# Mutating a minibinder against a bacterial ASCH domain protein

The starting design is a 64-residue helical minibinder that rests its first and third helices against a bacterial ASCH domain-containing protein. The structures and outcomes described here all come from computation, not from measurement.

Target sequence: MTACGWRALSIIQPWTWCIAHGFKTVENRNWKPGNPGLRFRGDVLLHAGQKFDRDDYDWIAETFPNIPLPLPHEFERGGIIGRARIVDVVREMDSPWFFGPIGLVMADASPLPFQPCKGALGFFNPGEAARPFASPIPAHLAQGRLL

Starting binder: MVELTLAQWVEAAVRYARKRGLSEAEIRRLYEEEVGPAFDSAAVQRFVKKIKERVRERKRELRQ

Co-folded model of the target and the binder:
């Protein structure tokens, strides 16, 4: 099989949806300074975990009434729902979405068709679940195509 | 992109807290504790975080 260039990150709904649709530009984590994930930059698949946090849903609905949130039962769970690019890791950010202690700054987010996938802690290799999505191809390999 | 002023952010947190049963006195106390003379993003973030924490704690207390 092709080597998967994607990494994935599991996020609890409804936060995953908010990132995938470009409303939320930061993912909050409490990783310790030695966590190698703090150095990761690049494309990431957004994996919606099995849990849905109703308290966070209510807070989002109250704080951002103009976001067209799905109904609570409509949120996809247990799979990939989008992609983004991690461009920075910060300890401060002027954003209503940042609570810290660290923030993974996300750019170029967009939704993807749902693909069932088991989640994991931290960044993980989604394996075959990433097959429907085009992998990033390093520029020096683009002419020869890996496949 | 969704943008909020600091005042809008505080008001949203206050509305959220009211709907979840926090008293006006408790909301004012949390505001005064976290938002001092400097009304800035960091202070508002601390206030919002405390509101969310207190709402979750109240919810757990009511379930016991």
């Amino acid at each position: 099989m092709t080597a998967c260039g994607w990494r994935a990150l599991s996020i609890i709904q409804p936060w995953t949806w908010c990132i995938a649709h470009g409303f939320k530009t930061v993912e909050n984590r409490n990783w310790k300074p030695g966590n190698p994930g703090l150095r990761f930059r690049g494309d990431v698949l957004l994996h919606a975990g099995q849990k849905f946090d109703r308290d966070d849903y209510d807070w989002i609905a109250e704080t951002f009434p103009n976001i067209p949130l799905p109904l609570p039962h409509e949120f996809e769970r247990g799979g990939i729902i989008g992609r983004a690019r991690i461009v920075d890791v910060v300890r401060e950010m002027d954003s209503p979405w940042f609570f810290g202690p660290i923030g993974l700054v996300m750019a170029d987010a967009s939704p993807l068709p749902f693909q069932p996938c088991k989640g994991a802690l931290g960044f993980f290799n989604p394996g075959e679940a990433a097959r429907p999505f085009a992998s990033p191809i390093p520029a020096h390999l683009a002419q020869g195509r890996l496949l | 992109m969704v943008e909020l002023t600091l005042a809008q952010w505080v008001e949203a947190a206050v509305r959220y807290a009211r709907k979840r049963g926090l008293s006006e006195a408790e909301i004012r106390r949390l505001y005064e504790e976290e938002v001092g003379p400097a009304f800035d993003s960091a202070a508002v973030q601390r206030f919002v975080k405390k509101i969310k924490e207190r709402v979750r704690e109240r919810k757990r207390e009511l379930r016991q």

On binder helix 1, R15, K19 and R20 pair with the target's acidic D58 and E62, while Y16 lies against those two and target W59. Helix 3 sets V48 against target W59 and F99, hydrogen-bonds to a target loop through Q45, and presents K52, R56 and K59 to the target's D53, D55 and D56. Each step mutates the best design so far, called the reference, and is compared with it.

## Step 1: M1V+K52R

Binder M1 rests on target T25, while K52 forms a salt bridge with target D56 and leans on W59. With both mutations, predicted binding improves, and this becomes the reference. V1 only grazes target G22, F23 and T25. R52 keeps the lysine's partners and adds target F99. Its broad guanidinium plausibly suits a site both acidic and aromatic, though neither mutation is tested alone.

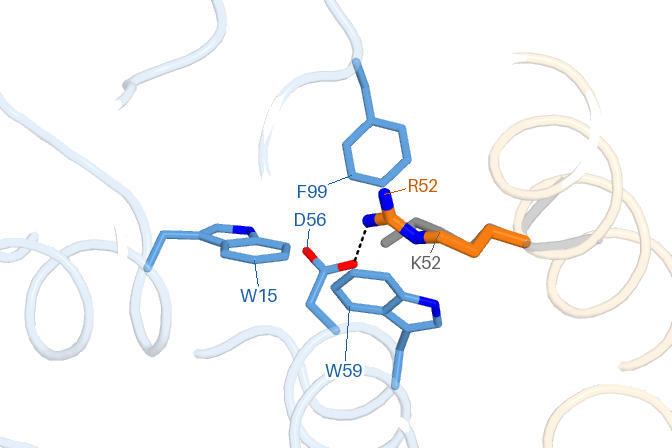
K52R beside target W15, D56, W59 and F99, with the old side chain gray, the new one orange and target residues blue. Throughout, dashed lines are the polar contacts of just the one model drawn; a bond that most other predictions lack is treated as absent in the text.

## Step 2: V48T

Binder V48 sits against target W59 and F99. Where V48T is made, modelled affinity climbs, and the mutation is carried forward. T48 touches the same rings, and binder S41 now nestles against target D94. Threonine preserves valine's branched shape while adding a hydroxyl, but the contacts do not clearly explain the gain.

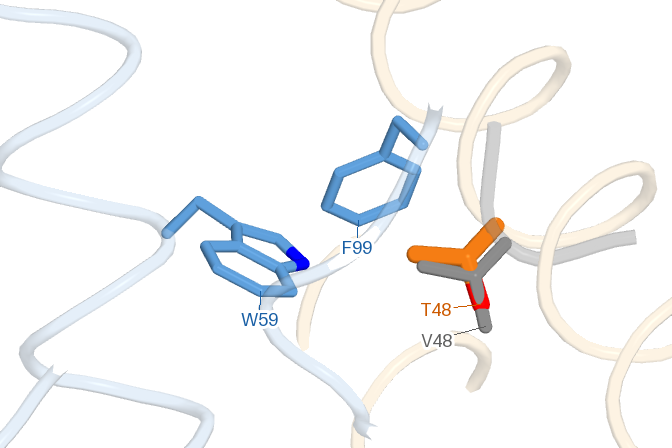
V48T with target W59 and F99.

## Step 3: R20S+R56K

Binder R20 pairs with target D58, and R56 with target D53, D55 and D56. If both are mutated, predicted binding is comparable, so the reference stays. S20 makes no lasting contact, and K56 bridges to target D53 and D56 while still touching D55. Binder L4 leaves target F64, but K59 picks up target D58, perhaps compensating for the missing R20.

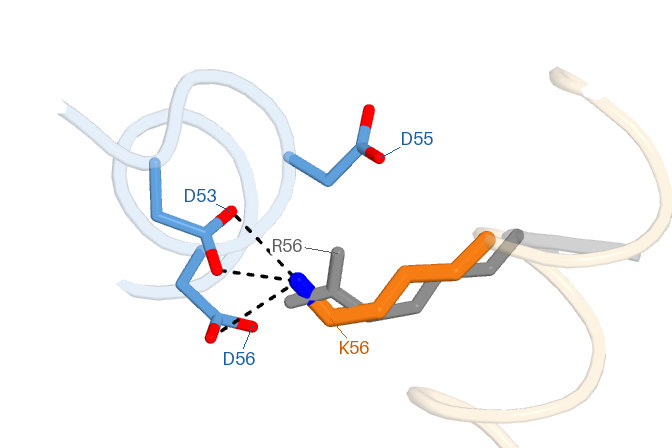
R56K with target D53, D55 and D56.

## Step 4: Y16F+T48L

In the reference, Y16 hydrogen-bonds to the backbone of target D55 and lies against D58, W59 and E62. Binder T48 meets target W59 and F99. With this pair, predicted binding worsens sharply, and the binder cannot be placed reliably. Phenylalanine lacks the hydrogen-bonding hydroxyl, and leucine may crowd the rings; either could be responsible.

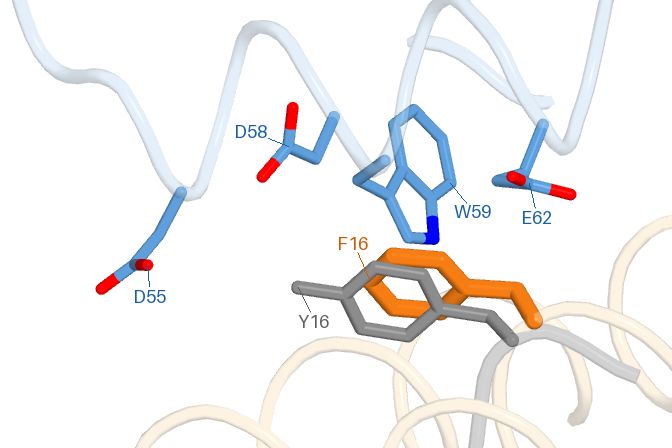
Y16F with target D55, D58, W59 and E62.

## Step 5: R15H+K49V

Binder R15 holds target E62 through packing, a salt bridge and a hydrogen bond to its backbone, while K49 just brushes target F99. Where both are mutated, computed affinity slips. V49 settles onto F99, but H15 loses steady contact, binder Y16 loses its hydrogen bond and R52 leaves F99. The shorter, mostly neutral histidine probably gives up more than valine adds.

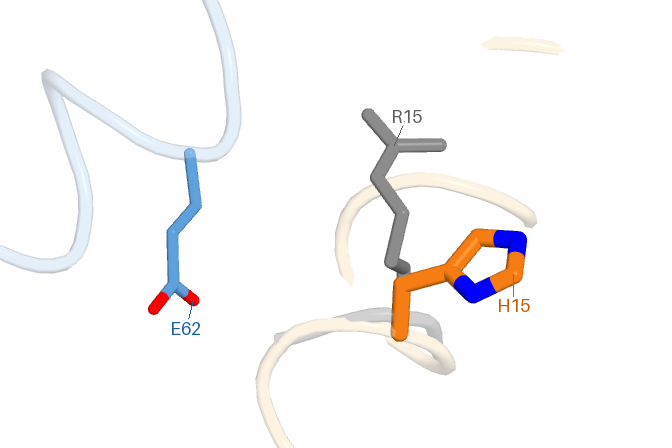
R15H with target E62.

## Step 6: K19M+R20L

Binder K19 and R20 form salt bridges with target E62 and D58, respectively. If these mutations are made, binding is expected to be far poorer. No dependable arrangement of the complex emerges. The likely cause is that two hydrophobic side chains now face carboxylates whose charge they cannot balance.

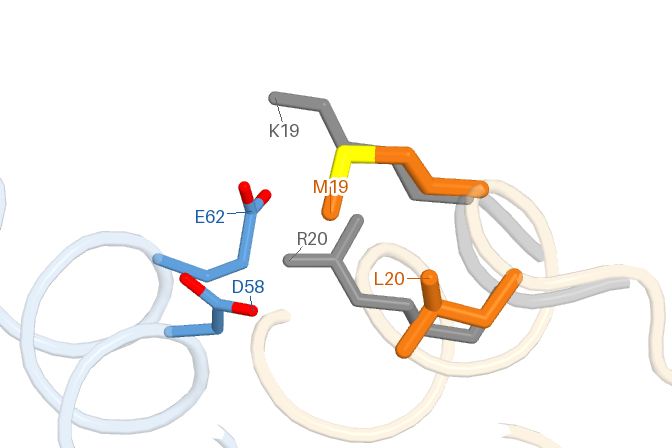
K19M+R20L laid onto the earlier design's pose, with target D58 and E62.

## Step 7: V2T

V2, in the binder's N-terminal loop, touches target F64. With threonine here, predicted binding holds, and the reference is unchanged. T2 keeps F64, touches target I67 and hydrogen-bonds to target W97. Extra contacts from a presumably mobile terminus may be worth little.

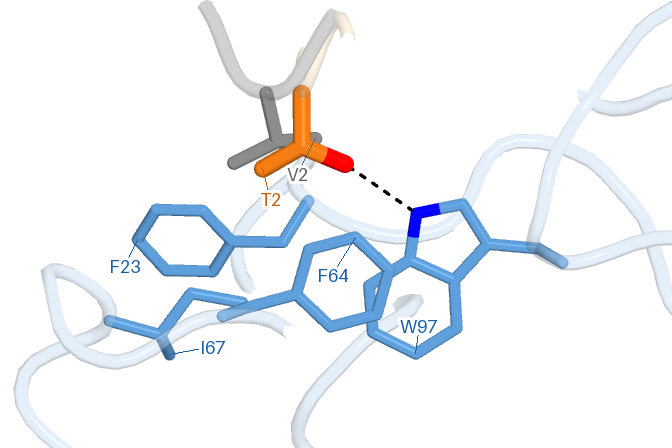
V2T with target F23, F64, I67 and W97.

## Step 8: Y16L+R52I

Binder Y16 spans target D55, D58, W59 and E62, while R52 in the reference pairs with target D56 amid W15, W59 and F99. Where both are replaced, modelled affinity falls steeply, leaving no trustworthy pose. Aliphatic side chains can supply neither the tyrosine's hydrogen bond nor the arginine's salt bridge, and may cover W59 less well.

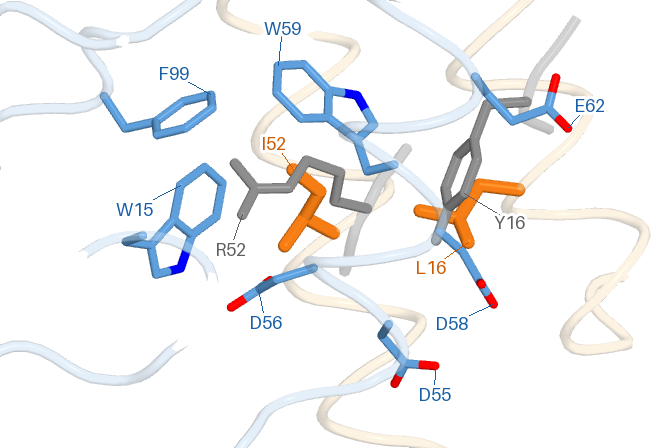
Y16L+R52I with target W15, D55, D56, D58, W59, E62 and F99.

## Step 9: V2T+R56K

Binder V2 contacts target F64, and R56 bridges to target D53, D55 and D56. If these mutations are combined, predicted binding is better, and both enter the reference. T2 now has no stable contact. K56 keeps the bridges to D53 and D56, while binder R20 gains one to target D55 and stops packing against D58.

V2T alone made no clear difference, nor did R56K alongside R20S. Lysine may therefore help when R20 is present to take over D55, although a contribution from T2 cannot be excluded.

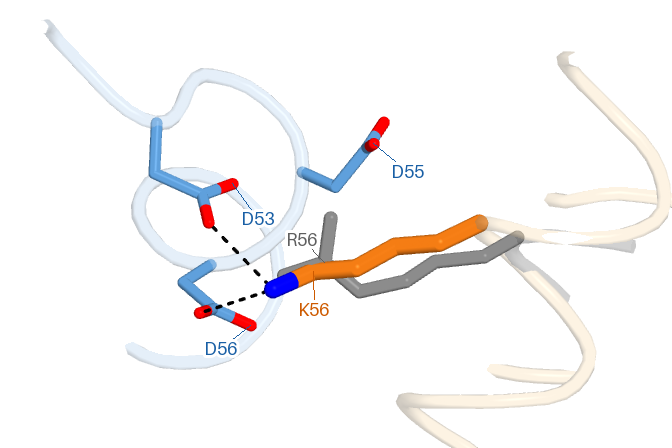
R56K with target D53, D55 and D56.

## Step 10: L4R+R52S

Binder L4 skims target T63, F64 and P96, while R52 engages target W15, D56, W59 and F99. With this pair, predicted binding worsens greatly, and the binder's position becomes uncertain. Serine has neither arginine's reach nor its charge, making it the likelier culprit, though a charge at binder position 4 may also hurt.

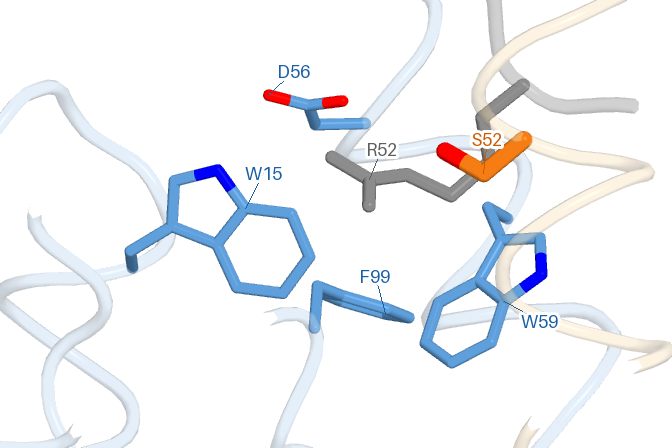
R52S with target W15, D56, W59 and F99.

## Step 11: A12F+Q45I

Binder A12 sits against target T63. Q45 hydrogen-bonds to the backbone of target M93 and S95 and rests on F98. Where both are mutated, computed affinity drops heavily, with no convincing placement. Phenylalanine may be too large for alanine's space, and isoleucine's side chain cannot hydrogen-bond to the loop.

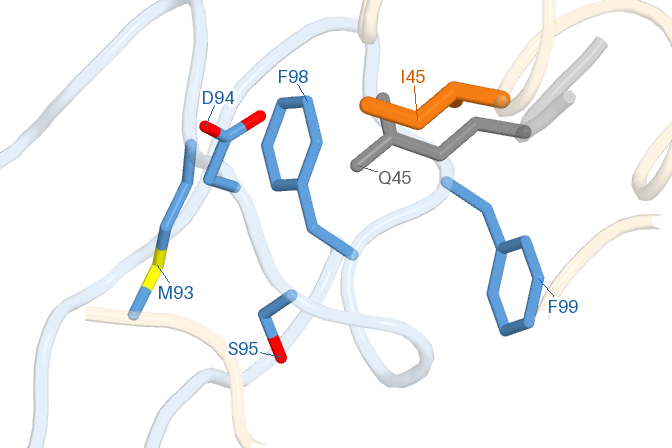
Q45I with target M93, D94, S95, F98 and F99.

## Step 12: R15K

Binder R15 grips both the side chain and the backbone of target E62. If lysine replaces it, binding is predicted to be far poorer. K15 retains the packing and the salt bridge but loses the backbone hydrogen bond. This single mutation suggests that charge is not enough: arginine's forked head can probably serve both parts of E62 in a way lysine's amine cannot.

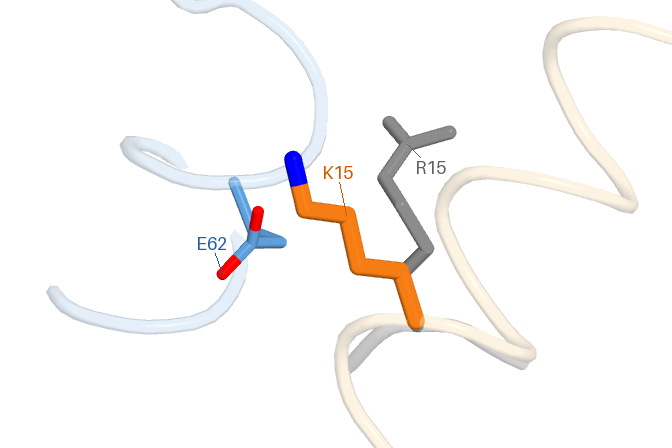
R15K with target E62.

## Step 13: W9L+R52Y

Binder W9 covers target S95 and P96, and R52 pairs with target D56 among the aromatic rings. With these mutations, predicted binding worsens severely. Y52 still touches target W15, W59 and F99 but trades the salt bridge for a hydrogen bond. L9 only brushes target T63. Binder Q45 gains a hydrogen bond to target D94, yet A12, R15 and K19 lose their packing against target T63 and E62. Helix 1 seems to loosen, and the lost charge may add to the cost.

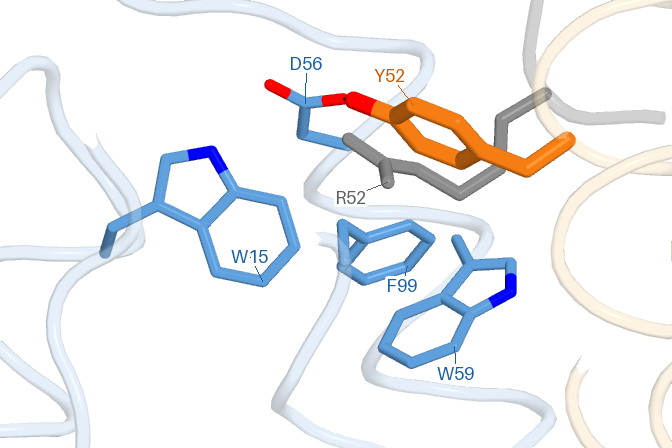
R52Y with target W15, D56, W59 and F99.

## Step 14: V55R+K56H

Binder V55 has no persistent target contact, while K56 bridges to target D53 and D56 and touches D55. Where both are changed, modelled affinity plunges, and no reliable complex is found. Histidine probably serves the aspartates poorly, and the neighboring arginine may point the wrong way to replace the charge.

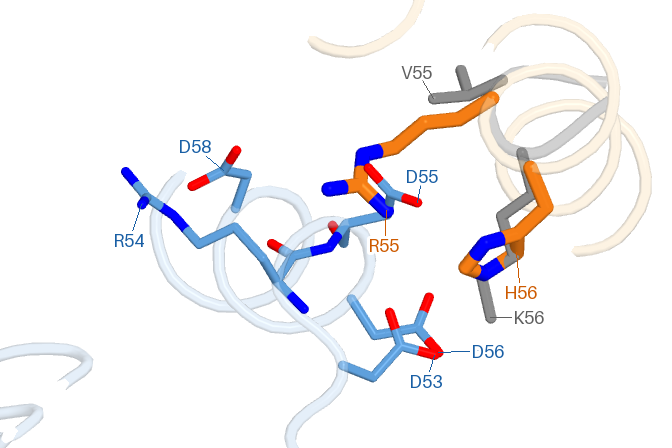
V55R+K56H laid onto the earlier design's pose, with target D53, R54, D55, D56 and D58.

## Step 15: Q45E

Binder Q45 lies on target F98 and hydrogen-bonds to the backbone of M93 and S95. If it becomes glutamate, binding is expected to be much poorer, and the pose is unresolved. The shape hardly changes, so chemistry is the likely cause: a carboxylate cannot donate hydrogen bonds, and it brings negative charge near target D94.

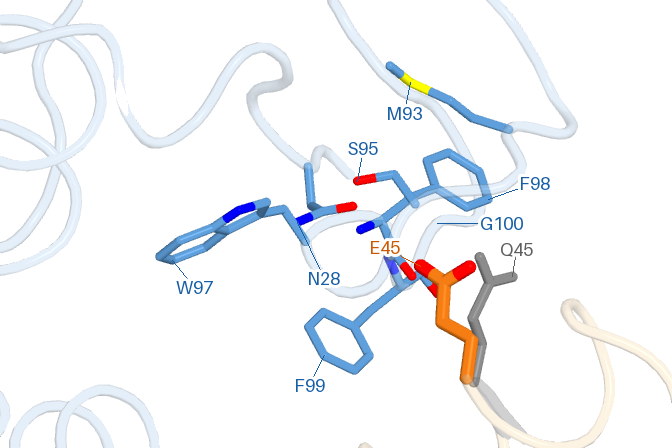
Q45E laid onto the earlier design's pose, with target N28, M93, S95, W97, F98, F99 and G100.

## Step 16: A12I+K19R

Binder A12 touches target T63, and K19 pairs with target E62. With this pair, predicted binding worsens. I12 and R19 keep those partners, and binder R20 also reaches E62, but R15 loses its packing and backbone hydrogen bond there. Binder W9 shifts from target S95 toward T63 and F64. The added bulk may nudge helix 1 out of position.

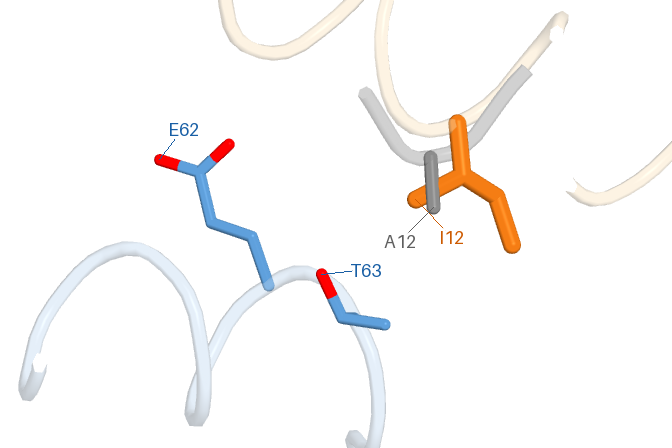
A12I with target E62 and T63.

## Step 17: K56Y+K59I

Binder K56 bridges to target D53 and D56, and K59 to target D55. Where both lysines are replaced, computed affinity falls a long way. Y56 hydrogen-bonds to D55 and D56, and I59 leans on D55. Binder R63 picks up D55 and K49 bonds to the backbone of target F99, but R15 loses its salt bridge and packing with target E62, and Y16 its hydrogen bond. Neutral contacts seem a poor substitute for charge here.

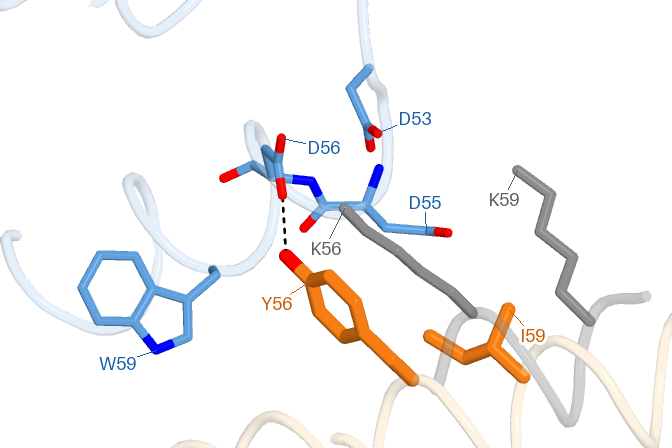
K56Y+K59I with target D53, D55, D56 and W59.

## Step 18: A12L+Q45P

Binder A12 faces target T63, while Q45 engages target M93, S95 and F98. If both are mutated, predicted binding is far poorer, with no credible docked arrangement. Proline removes the side-chain amide and may distort helix 3, while leucine may crowd T63.

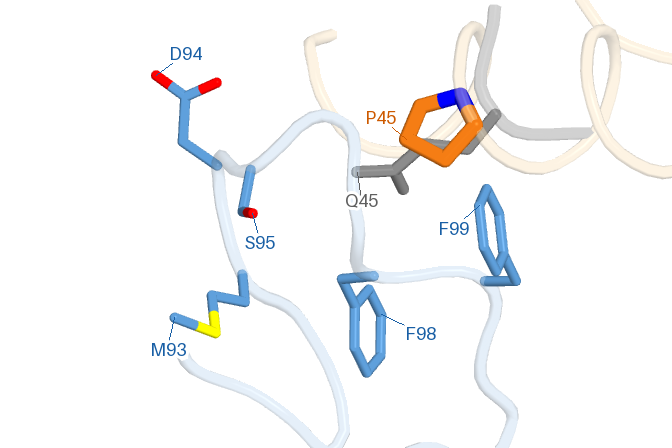
Q45P with target M93, D94, S95, F98 and F99.

## The final design: M1V+V2T+V48T+K52R+R56K

The best design is the reference from step 9. It is predicted to bind far better than the start, and its interface is modelled with confidence.

Final binder: VTELTLAQWVEAAVRYARKRGLSEAEIRRLYEEEVGPAFDSAAVQRFTKKIRERVKERKRELRQ

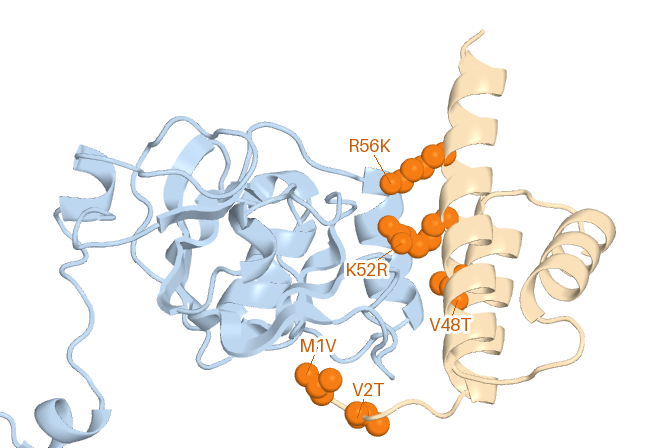
The final complex, with the target pale blue, the binder pale orange and side chains that differ from the start as orange spheres.

## What this target wants from a binder

The predictions favor positive charge along the target's acidic stretch from D53 to E62, supplied by binder R15, K19, R20, R52, K56 and K59. The particular side chain matters. Position 15 prefers arginine, which also reaches the backbone of target E62. The best design uses arginine at 52, where target D56 adjoins W15, W59 and F99, and lysine at 56 with R20 retained.

They also favor glutamine at binder position 45 for the backbone of target M93 and S95, and threonine over valine at 48, against target W59 and F99. Binder W9, a small A12 and Y16 look worth keeping, though that evidence comes only from paired mutations. The N-terminal loop holds no steady contact in the final model.

The changes to avoid, on these predictions, are neutralizing the basic side chains that face the acids, placing an acid at binder position 45, adding bulk at 12, and assuming that a similar side chain will do when it cannot make the same hydrogen bonds.